User: The target is a single-stranded DNA-binding protein from Ecdysozoa, possibly only one domain of it. Proteins of this family hold and protect exposed single strands of DNA.
Target sequence: MPKTFLFEALRATSQYTPRVEKSINQVTLLGRVGAEPQKRGSEEHPVVVFSLATHTNSRLTSGEVQQRTEWHRISVFKPLLRDAVYQYMGKGQRVFVQGRLMYGDIVDANGVQRSTTTIVADDVIFLSKSSAAAEPEVESA
The binder is a 92-residue minibinder.
Starting binder sequence: SEDEELEKQVKEIMENLPGLIVMIFVYYDDPEAYFKKLANMSDKQLRKVLEKYPDNPEDLSDKTFKKYAKVFRKYADNPDRILSKLEKYLAQ

Predicted starting complex, target first:
Amino acid sequence: MPKTFLFEALRATSQYTPRVEKSINQVTLLGRVGAEPQKRGSEEHPVVVFSLATHTNSRLTSGEVQQRTEWHRISVFKPLLRDAVYQYMGKGQRVFVQGRLMYGDIVDANGVQRSTTTIVADDVIFLSKSSAAAEPEVESA
Amino acid sequence: SEDEELEKQVKEIMENLPGLIVMIFVYYDDPEAYFKKLANMSDKQLRKVLEKYPDNPEDLSDKTFKKYAKVFRKYADNPDRILSKLEKYLAQ
Repeated sequence: MPKTFLFEALRATSQYTPRVEKSINQVTLLGRVGAEPQKRGSEEHPVVVFSLATHTNSRLTSGEVQQRTEWHRISVFKPLLRDAVYQYMGKGQRVFVQGRLMYGDIVDANGVQRSTTTIVADDVIFLSKSSAAAEPEVESA
Repeated sequence: SEDEELEKQVKEIMENLPGLIVMIFVYYDDPEAYFKKLANMSDKQLRKVLEKYPDNPEDLSDKTFKKYAKVFRKYADNPDRILSKLEKYLAQ
């Protein structure tokens, strides 16, 4: 295949790590916030977590359209972005997220190891305003 | 210096165990307590946690395991110092 030729040239310049390919880990989502964001971790090591719903429609062989909702767990570590998400994001708000998938294992309260995932956000963009009681002030950097 | 060694250790951890580190911050209510828990595990228990994240098909060698275990145990009584650096790495 054509990519094998280019990959071999790159491999020759990067020592003996053959079979390593360039890869991409990037997620782009546009959807609606499922609930108020939660602050997790400790005061010294905070992270803000929220869920984001996206919908897809599938046409069944019967011709019927079935809507599926996927829930995505988003984790925000960048300090300014994290604080903005916690302060300004609300349930139902339309947001754009770009980030990276991360996989790991956790141990639940029963000692059982469970596989899980989160998307670590590189950016969150608010596409609808917070409603109603007060509009947050946004300070320029 | 100690800061240069810590930065090297942080970089190596984030290159090889990034999933573990993210989970510590995201899924545990007290990341420092959980880090200390990992650092105080027996070698058998800690190896079982770490073997989920090897970069190569030979699994986690004794040498590589001892290297990571030494780092975790070095910061068992002051997890904040290494966790602060790991967090900054995730935040870019």
What does the site on the target look like?

Expert: It is a mixed surface. Target strands supply Val47, Val49, Arg73 and the stretch from Met102 to Asp108, with Thr116 to Thr118 and Val120 nearby. Loops add Gly41, Glu44, His45 and Phe77, and a short helix adds Arg82. So greasy patches lie beside charged and polar groups. The starting binder meets it mostly with helix 1 (Val22 to Tyr27) and helix 5 (Asp80 to Ala91). Both the structures and the direction of every binding change here are computer predictions, and no experiment has confirmed them.

User: Start at the end of helix 5. The first step is the mutation A91Y. Binder Ala91 is small and lies against target Phe77 and Lys78. What does tyrosine do?

Expert: The modelled interface deteriorates badly, so the starting design remains the current lead. Alanine's contacts with Phe77 and Lys78 are not replaced by anything dependable, because the model cannot settle on a placement for the mutant. A likely reason is size: a bulky ring may not fit where a methyl group did.

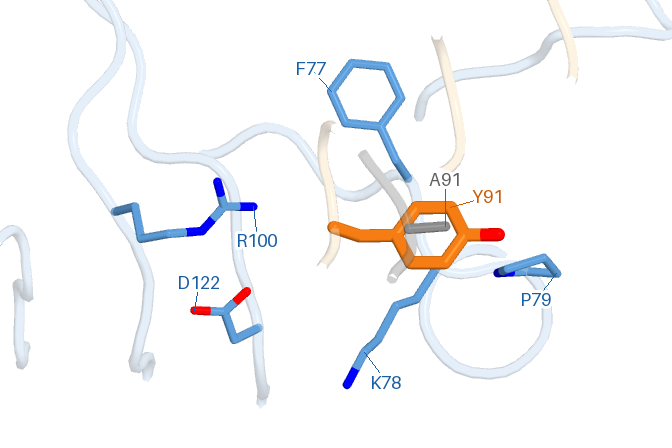
A91Y in close-up, with the old side chain in gray, the new one in orange and target residues, including Phe77 and Lys78, in blue. Here and below, any dashes link polar atoms that lie close in one sampled model; only those that persist from model to model count as bonds in the text.

User: The next step is Y28M, in the loop just after helix 1. Binder Tyr28 hydrogen-bonds to the backbone of target Val107. Does methionine serve there?

Expert: No, it ranks far worse, and the lead is unchanged. Methionine's side chain cannot make tyrosine's hydrogen bond to the Val107 backbone, and the mutant has no reliable predicted position on the target. Losing that polar anchor probably contributes.

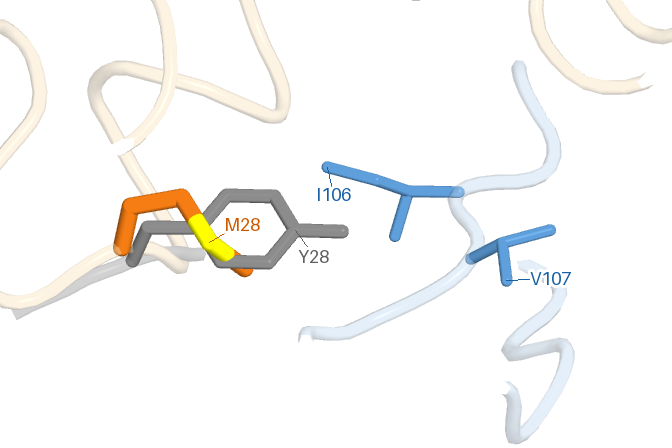
Y28M in close-up, with target residues Ile106 and Val107.

User: Back to helix 5 for E87Q. Binder Glu87 hydrogen-bonds to target His45 and forms a salt bridge with target Arg82. What happens when its charge is removed?

Expert: The mutant is predicted to bind better, and E87Q becomes part of the current lead. The salt bridge to Arg82 goes. In exchange, Gln87 hydrogen-bonds to the backbone of His45 and Pro46 and rests against His45 and Phe77. Glutamine is neutral but still polar, which may suit a spot offering both backbone groups and an aromatic ring.

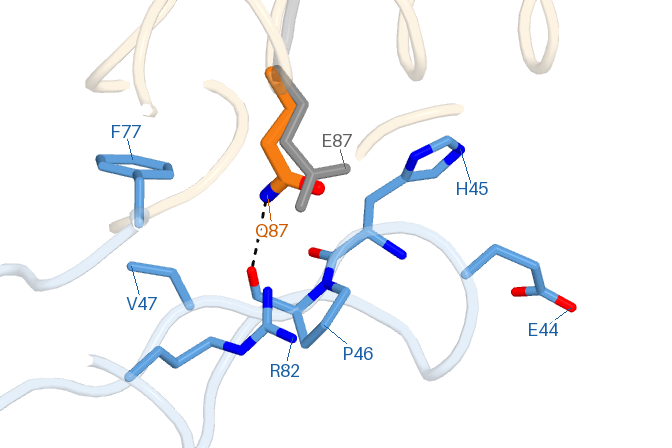
E87Q in close-up, with target residues His45, Pro46, Phe77 and Arg82.

User: With E87Q in place, the next step is M23Y in helix 1. Binder Met23 touches target Tyr103, Gly104, Ile106 and Thr116. Can an aromatic ring take over?

Expert: It is computed to be strongly unfavorable, so Met23 stays. No trustworthy pose emerges for Tyr23, and methionine's four contacts have no clear successor. Methionine is slim and flexible, and a rigid ring may be harder to accommodate among these residues.

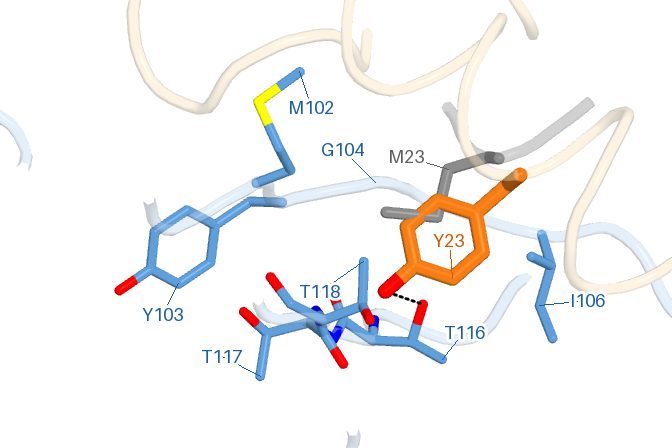
M23Y in close-up, with target residues Tyr103, Gly104, Ile106 and Thr116.

User: Now Y27F, also in helix 1. Binder Tyr27 hydrogen-bonds to target Arg73, Thr116 and the backbone of Thr117, while its ring lies on Arg73, Ile106 and Thr116. What does losing the hydroxyl do?

Expert: Predicted binding is improved, and Y27F joins E87Q in the current lead. All three hydrogen bonds disappear, yet Phe27 keeps the ring's contacts with Arg73, Ile106 and Thr116. Nearby, Met23 gives up its contact with Thr116. The inference is that the aromatic ring matters here and the hydroxyl is dispensable.

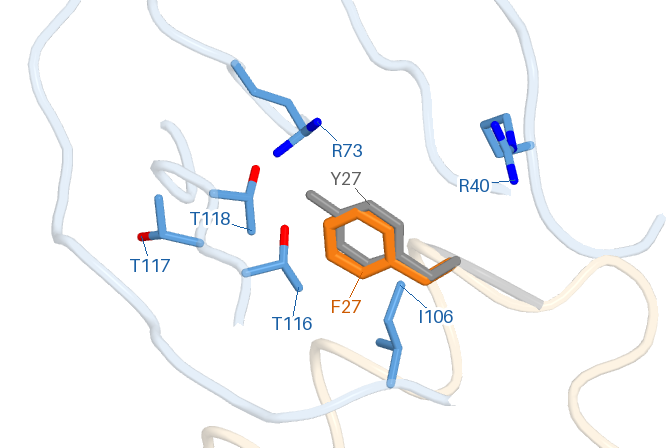
Y27F in close-up, with target residues Arg73, Ile106, Thr116 and Thr117.

User: The next step is D80V, at the start of the helix 5 contact surface. Binder Asp80 hydrogen-bonds to target His45. Would a hydrophobic side chain do as well?

Expert: It ranks worse, and Asp80 is kept. Val80 still touches His45 and hydrogen-bonds to it through its own backbone, and binder Ser84 gains hydrogen bonds to the same histidine. But the aspartate side chain's bond is gone, as is a salt bridge between binder Lys52 and target Asp105. A polar side chain probably suits this position beside His45 better than a greasy one.

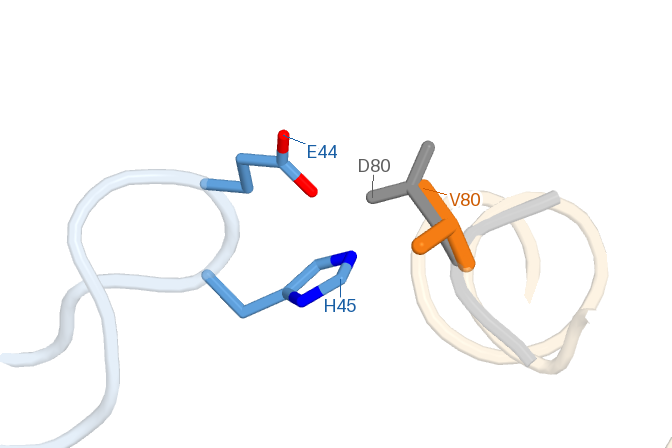
D80V in close-up, with target residues Glu44 and His45.

User: Then V26H, in the middle of helix 1, where binder Val26 sits against target Phe77. Histidine could offer hydrogen bonds. Does it help?

Expert: No, predicted binding is sharply reduced, and Val26 remains. His26 does hydrogen-bond to target Ser75 and Thr118, touches Val49 and Ser75, and bonds to Arg40 through its backbone. What it lacks is valine's contact with Phe77. New polar contacts evidently do not compensate, perhaps because this spot favors a compact, greasy side chain.

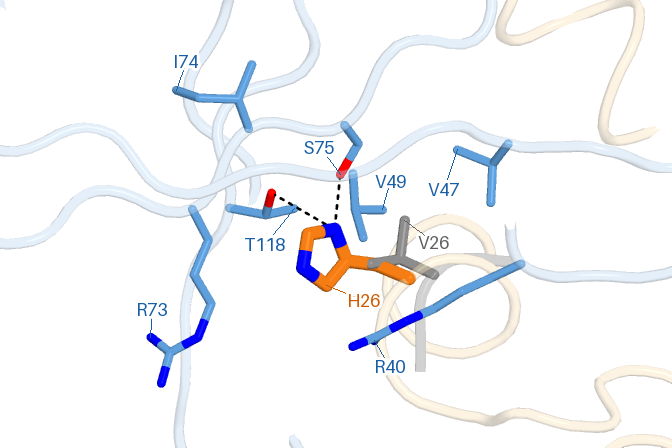
V26H in close-up, with target residues Arg40, Val49, Ser75 and Thr118.

User: The next step combines four mutations: F27W + D29S + K52N + D80T. In the lead, binder Phe27 lies on target Arg73, Ile106 and Thr116, Asp29 pairs with Arg40, Lys52 pairs with Asp105, and Asp80 hydrogen-bonds to His45. How does the set fare?

Expert: The set ranks far worse, and none of it is carried forward. The model finds no dependable arrangement for any of the four new side chains. Two of the changes remove charges that had formed salt bridges, and another enlarges an aromatic ring, but the combination cannot show which one does the damage.

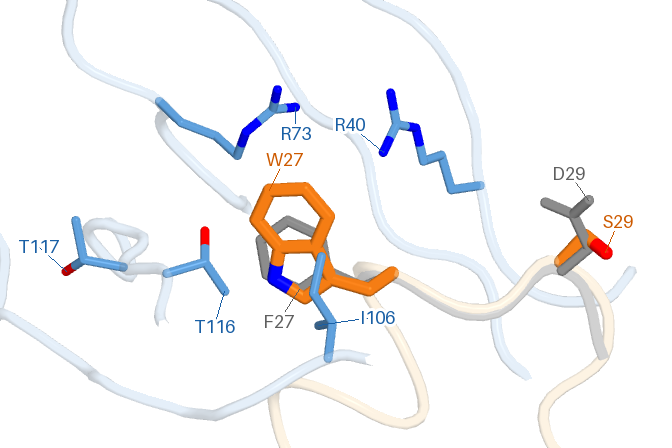
F27W and D29S in close-up, with target residues Arg40, Arg73, Ile106 and Thr116.

User: A single change next: F25S in helix 1. Binder Phe25 lies against target His45 and Phe77. What if that ring becomes a small polar group?

Expert: The modelled interface deteriorates, so Phe25 stays. Ser25 still reaches Phe77 but loses His45. Binder Met23 picks up Met102, while Gln87 drops its hydrogen bond to the backbone of Pro46. Serine probably offers too little greasy surface to this aromatic corner.

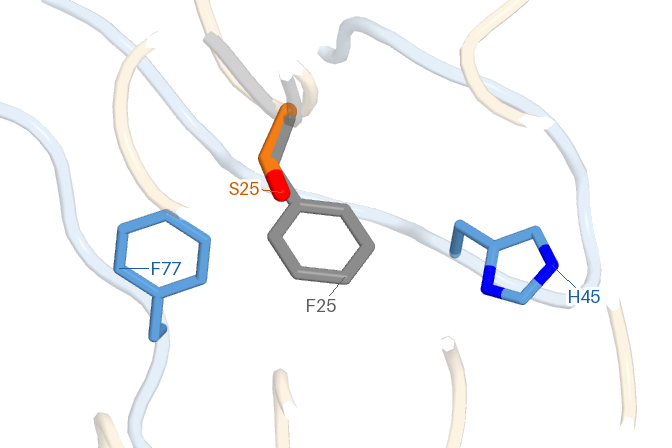
F25S in close-up, with target residues His45 and Phe77.

User: Another combined step: V22P + V26A + L90E + A91K. Binder Val22 touches target Met102 and Val120, while Val26, Leu90 and Ala91 all gather around Phe77. What is the result?

Expert: Predicted binding is much worse, and the lead stands. None of the four replacements has a reliable position. The set puts a proline within a helix, trims one greasy side chain and places two charges near Phe77. Each is a plausible cause, but they cannot be separated here.

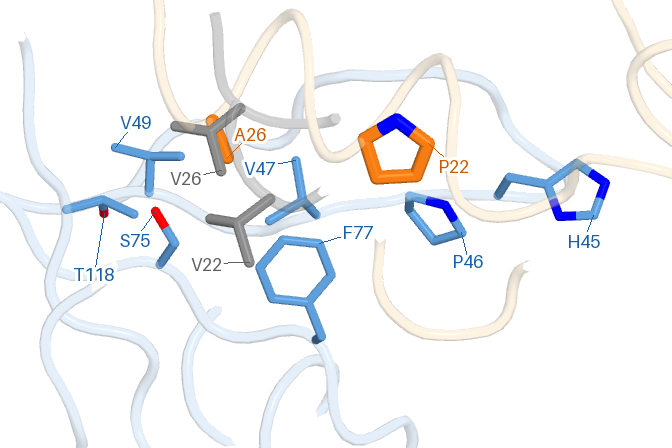
V22P and V26A in close-up, with target residues Val47, Val49, Ser75 and Phe77.

User: Next come Y34A + Y53H + D80N + Q87Y together. Binder Tyr34 has no steady target contact, Tyr53 touches Gly104 and hydrogen-bonds to the backbone of Asp105, Asp80 bonds to His45, and Gln87 bonds to the backbone of His45 and Pro46. Does the group work?

Expert: It is computed to be favorable, and all four mutations join E87Q's successor position and Y27F in the current lead, with Tyr87 replacing Gln87. Tyr87 lies on His45, Pro46 and Phe77, and hydrogen-bonds to Arg82 and the Pro46 backbone. Asn80 now bonds to Glu44 instead of His45. His53 loses Tyr53's contacts, Ala34 makes none, and Lys52 loses its salt bridge with Asp105. Elsewhere, Val22 gains Phe77, Met23 gains Met102, and Phe25 pairs with Gly41, backbone to backbone. Tyr87's broad contact may help, but the gain belongs to the group.

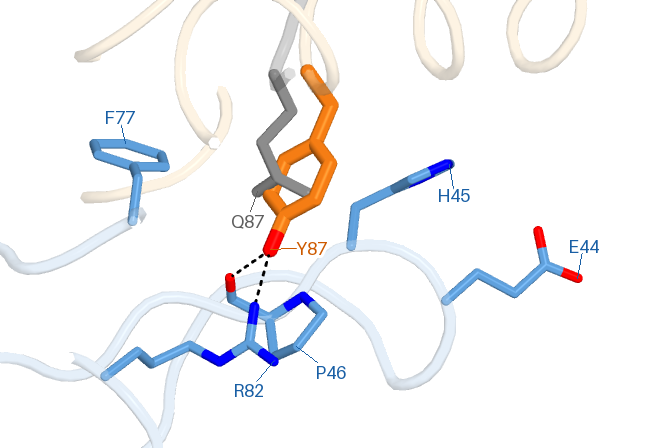
Q87Y in close-up, with target residues His45, Pro46, Phe77 and Arg82.

User: Position 27 returns with F27Y, restoring the hydroxyl in this newer lead. Binder Phe27 rests on target Arg73, Ile106 and Thr116. Does the hydroxyl matter now?

Expert: Predicted binding is essentially unchanged, so Phe27 stays. Tyr27 keeps the ring's contacts and regains hydrogen bonds to Arg73, Thr116 and the Thr117 backbone, plus one from its own backbone to Arg40. Those additions bring no predicted gain, which again suggests that the ring is the essential part.

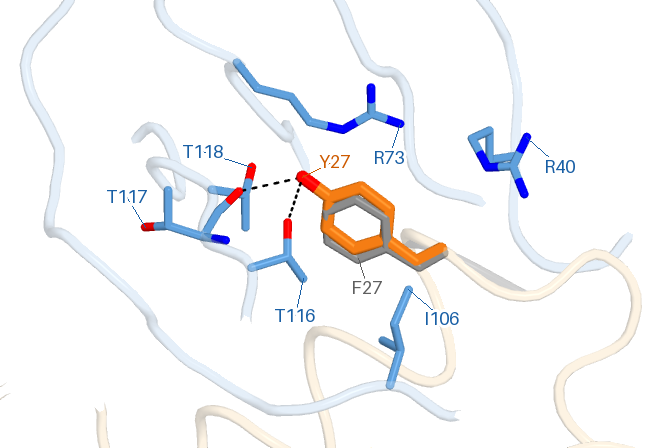
F27Y in close-up, with target residues Arg73, Ile106, Thr116 and Thr117.

User: What about K52I, in a binder loop? Lys52 now only grazes target Asp105 and Gln113.

Expert: It ranks about level with the lead, which does not change. Ile52 makes similarly faint contact with Tyr103, Asp105 and Ser115. With so little touching before or after, the side chain probably has little influence here.

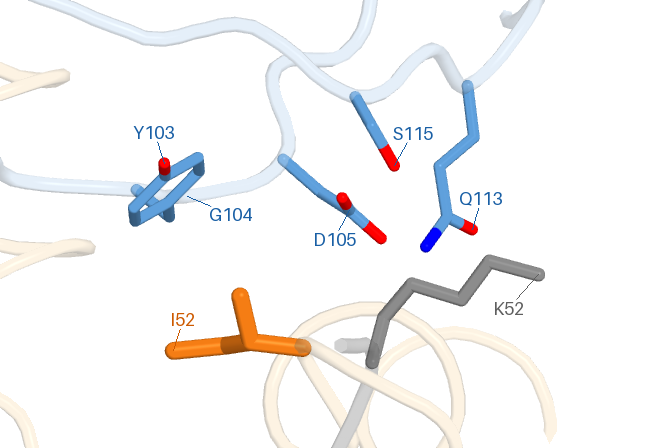
K52I in close-up, with target residues Tyr103, Asp105, Gln113 and Ser115.

User: And D29S, in the loop after helix 1, where binder Asp29 lightly brushes target Gly41?

Expert: This too leaves predicted binding about the same, and Asp29 is kept. Ser29 brushes Gly41 just as lightly. Binder Glu32 now lies near target Glu44, a pairing of like charges, without a clear effect on the ranking. Position 29 seems to be peripheral in this lead.

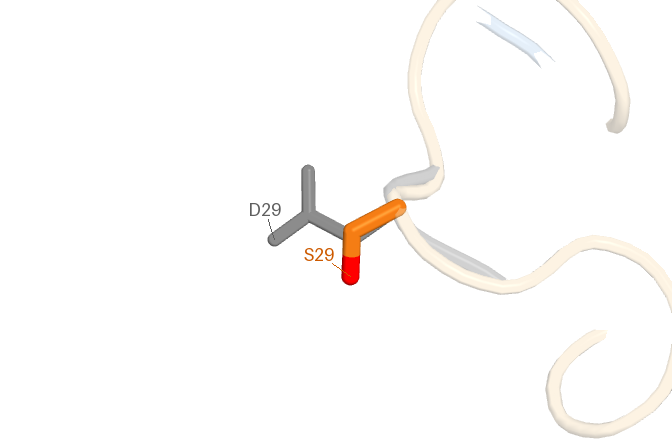
D29S in close-up, with no target residue near enough to be drawn.

User: The next step joins V26A + Y87F + L90V + Q92M. Binder Val26 sits on target Val47 and Phe77, Tyr87 on His45, Pro46 and Phe77 with its hydrogen bonds, and Leu90 on Phe77, while Gln92 just reaches Lys78. How does this variant rank?

Expert: It ranks worse, and the lead is retained. Ala26 keeps only faint contacts around Val47 and Phe77. Phe87 holds the ring's contacts but loses the hydrogen bonds to Arg82 and the Pro46 backbone. Val90 still meets Phe77, Met92 changes little, and Phe27 gains Thr118. Less greasy surface and fewer polar bonds could both contribute, but the shares cannot be divided.

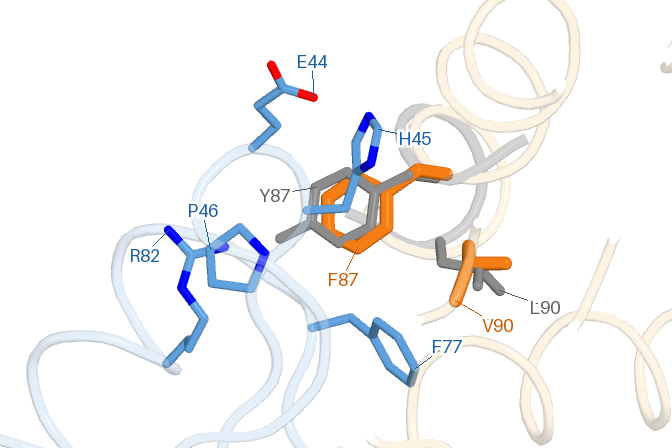
Y87F and L90V in close-up, with target residues His45, Pro46, Phe77 and Arg82.

User: Now V22S, in helix 1. Binder Val22 lies against target Phe77, Met102 and Val120. Can serine hold that place?

Expert: No, the mutant is predicted to bind far worse, and Val22 stays. Ser22 keeps Met102 and gains a hydrogen bond to the Tyr103 backbone, but loses Phe77 and Val120. The whole binder also shifts: Phe27 gains Tyr103, Gly104 and Thr117, while Pro18 loses Met102 and Met23 loses both Met102 and Tyr103. A small polar side chain is probably a poor match for this greasy patch.

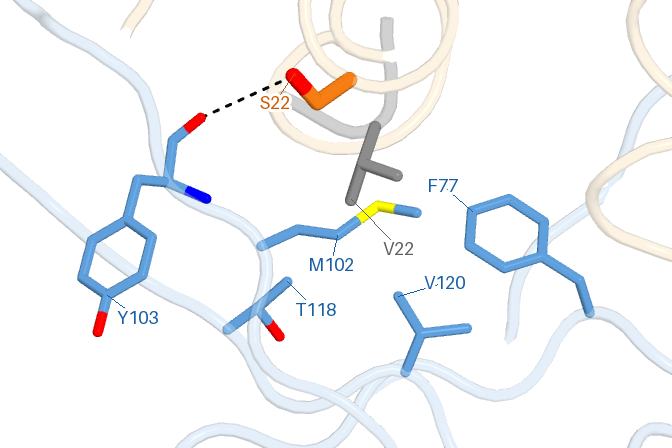
V22S in close-up, with target residues Phe77, Met102, Tyr103 and Val120.

User: Which design stands as the best overall?

Expert: It is the lead formed by the step with four joined mutations. Relative to the start it carries Y27F, Y34A, Y53H, D80N and E87Y, and it is predicted to bind far better than the starting design.
Final binder sequence: SEDEELEKQVKEIMENLPGLIVMIFVFYDDPEAAFKKLANMSDKQLRKVLEKHPDNPEDLSDKTFKKYAKVFRKYADNPNRILSKLYKYLAQ

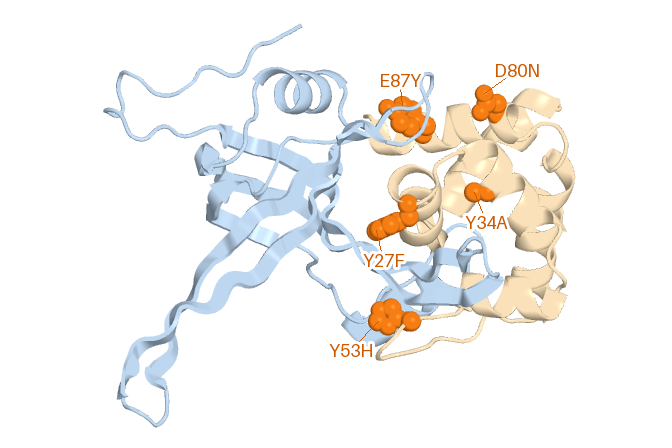
The whole final complex, with the target in pale blue, the binder in pale orange and the side chains that differ from the start as orange spheres.

User: So what does this target want from a binder?

Expert: The predictions favor a greasy helix 1. Val22 suits Phe77, Met102 and Val120, and serine there is strongly unfavorable. Met23 serves the Met102 to Ile106 stretch better than tyrosine. Phe25 covers His45 and Phe77 better than serine, and Val26 is preferred to histidine beside Val47 and Phe77. Position 27 wants an aromatic ring, with phenylalanine and tyrosine about equal in the later lead. Just beyond, Tyr28 should keep its hydrogen bond to the Val107 backbone, since methionine fares much worse.

On helix 5, position 87 favors neutral glutamine over glutamate. Tyrosine there looks promising, combining a ring with hydrogen bonds, but it arrived with other changes. Position 80 favors a polar side chain over valine, though asparagine's own share is unresolved. Ala91 should stay small, as tyrosine is strongly unfavorable. Leu90 touches Phe77, but was changed only in combinations, so its importance is less certain. Positions 29 and 52 tolerate single changes in the later lead, and the separate effects of Y34A and Y53H remain unknown.

The main things to avoid are polar replacements in the greasy part of helix 1 and bulk at position 91. An added hydrogen bond is no guarantee of better predicted binding, especially when it costs greasy contact.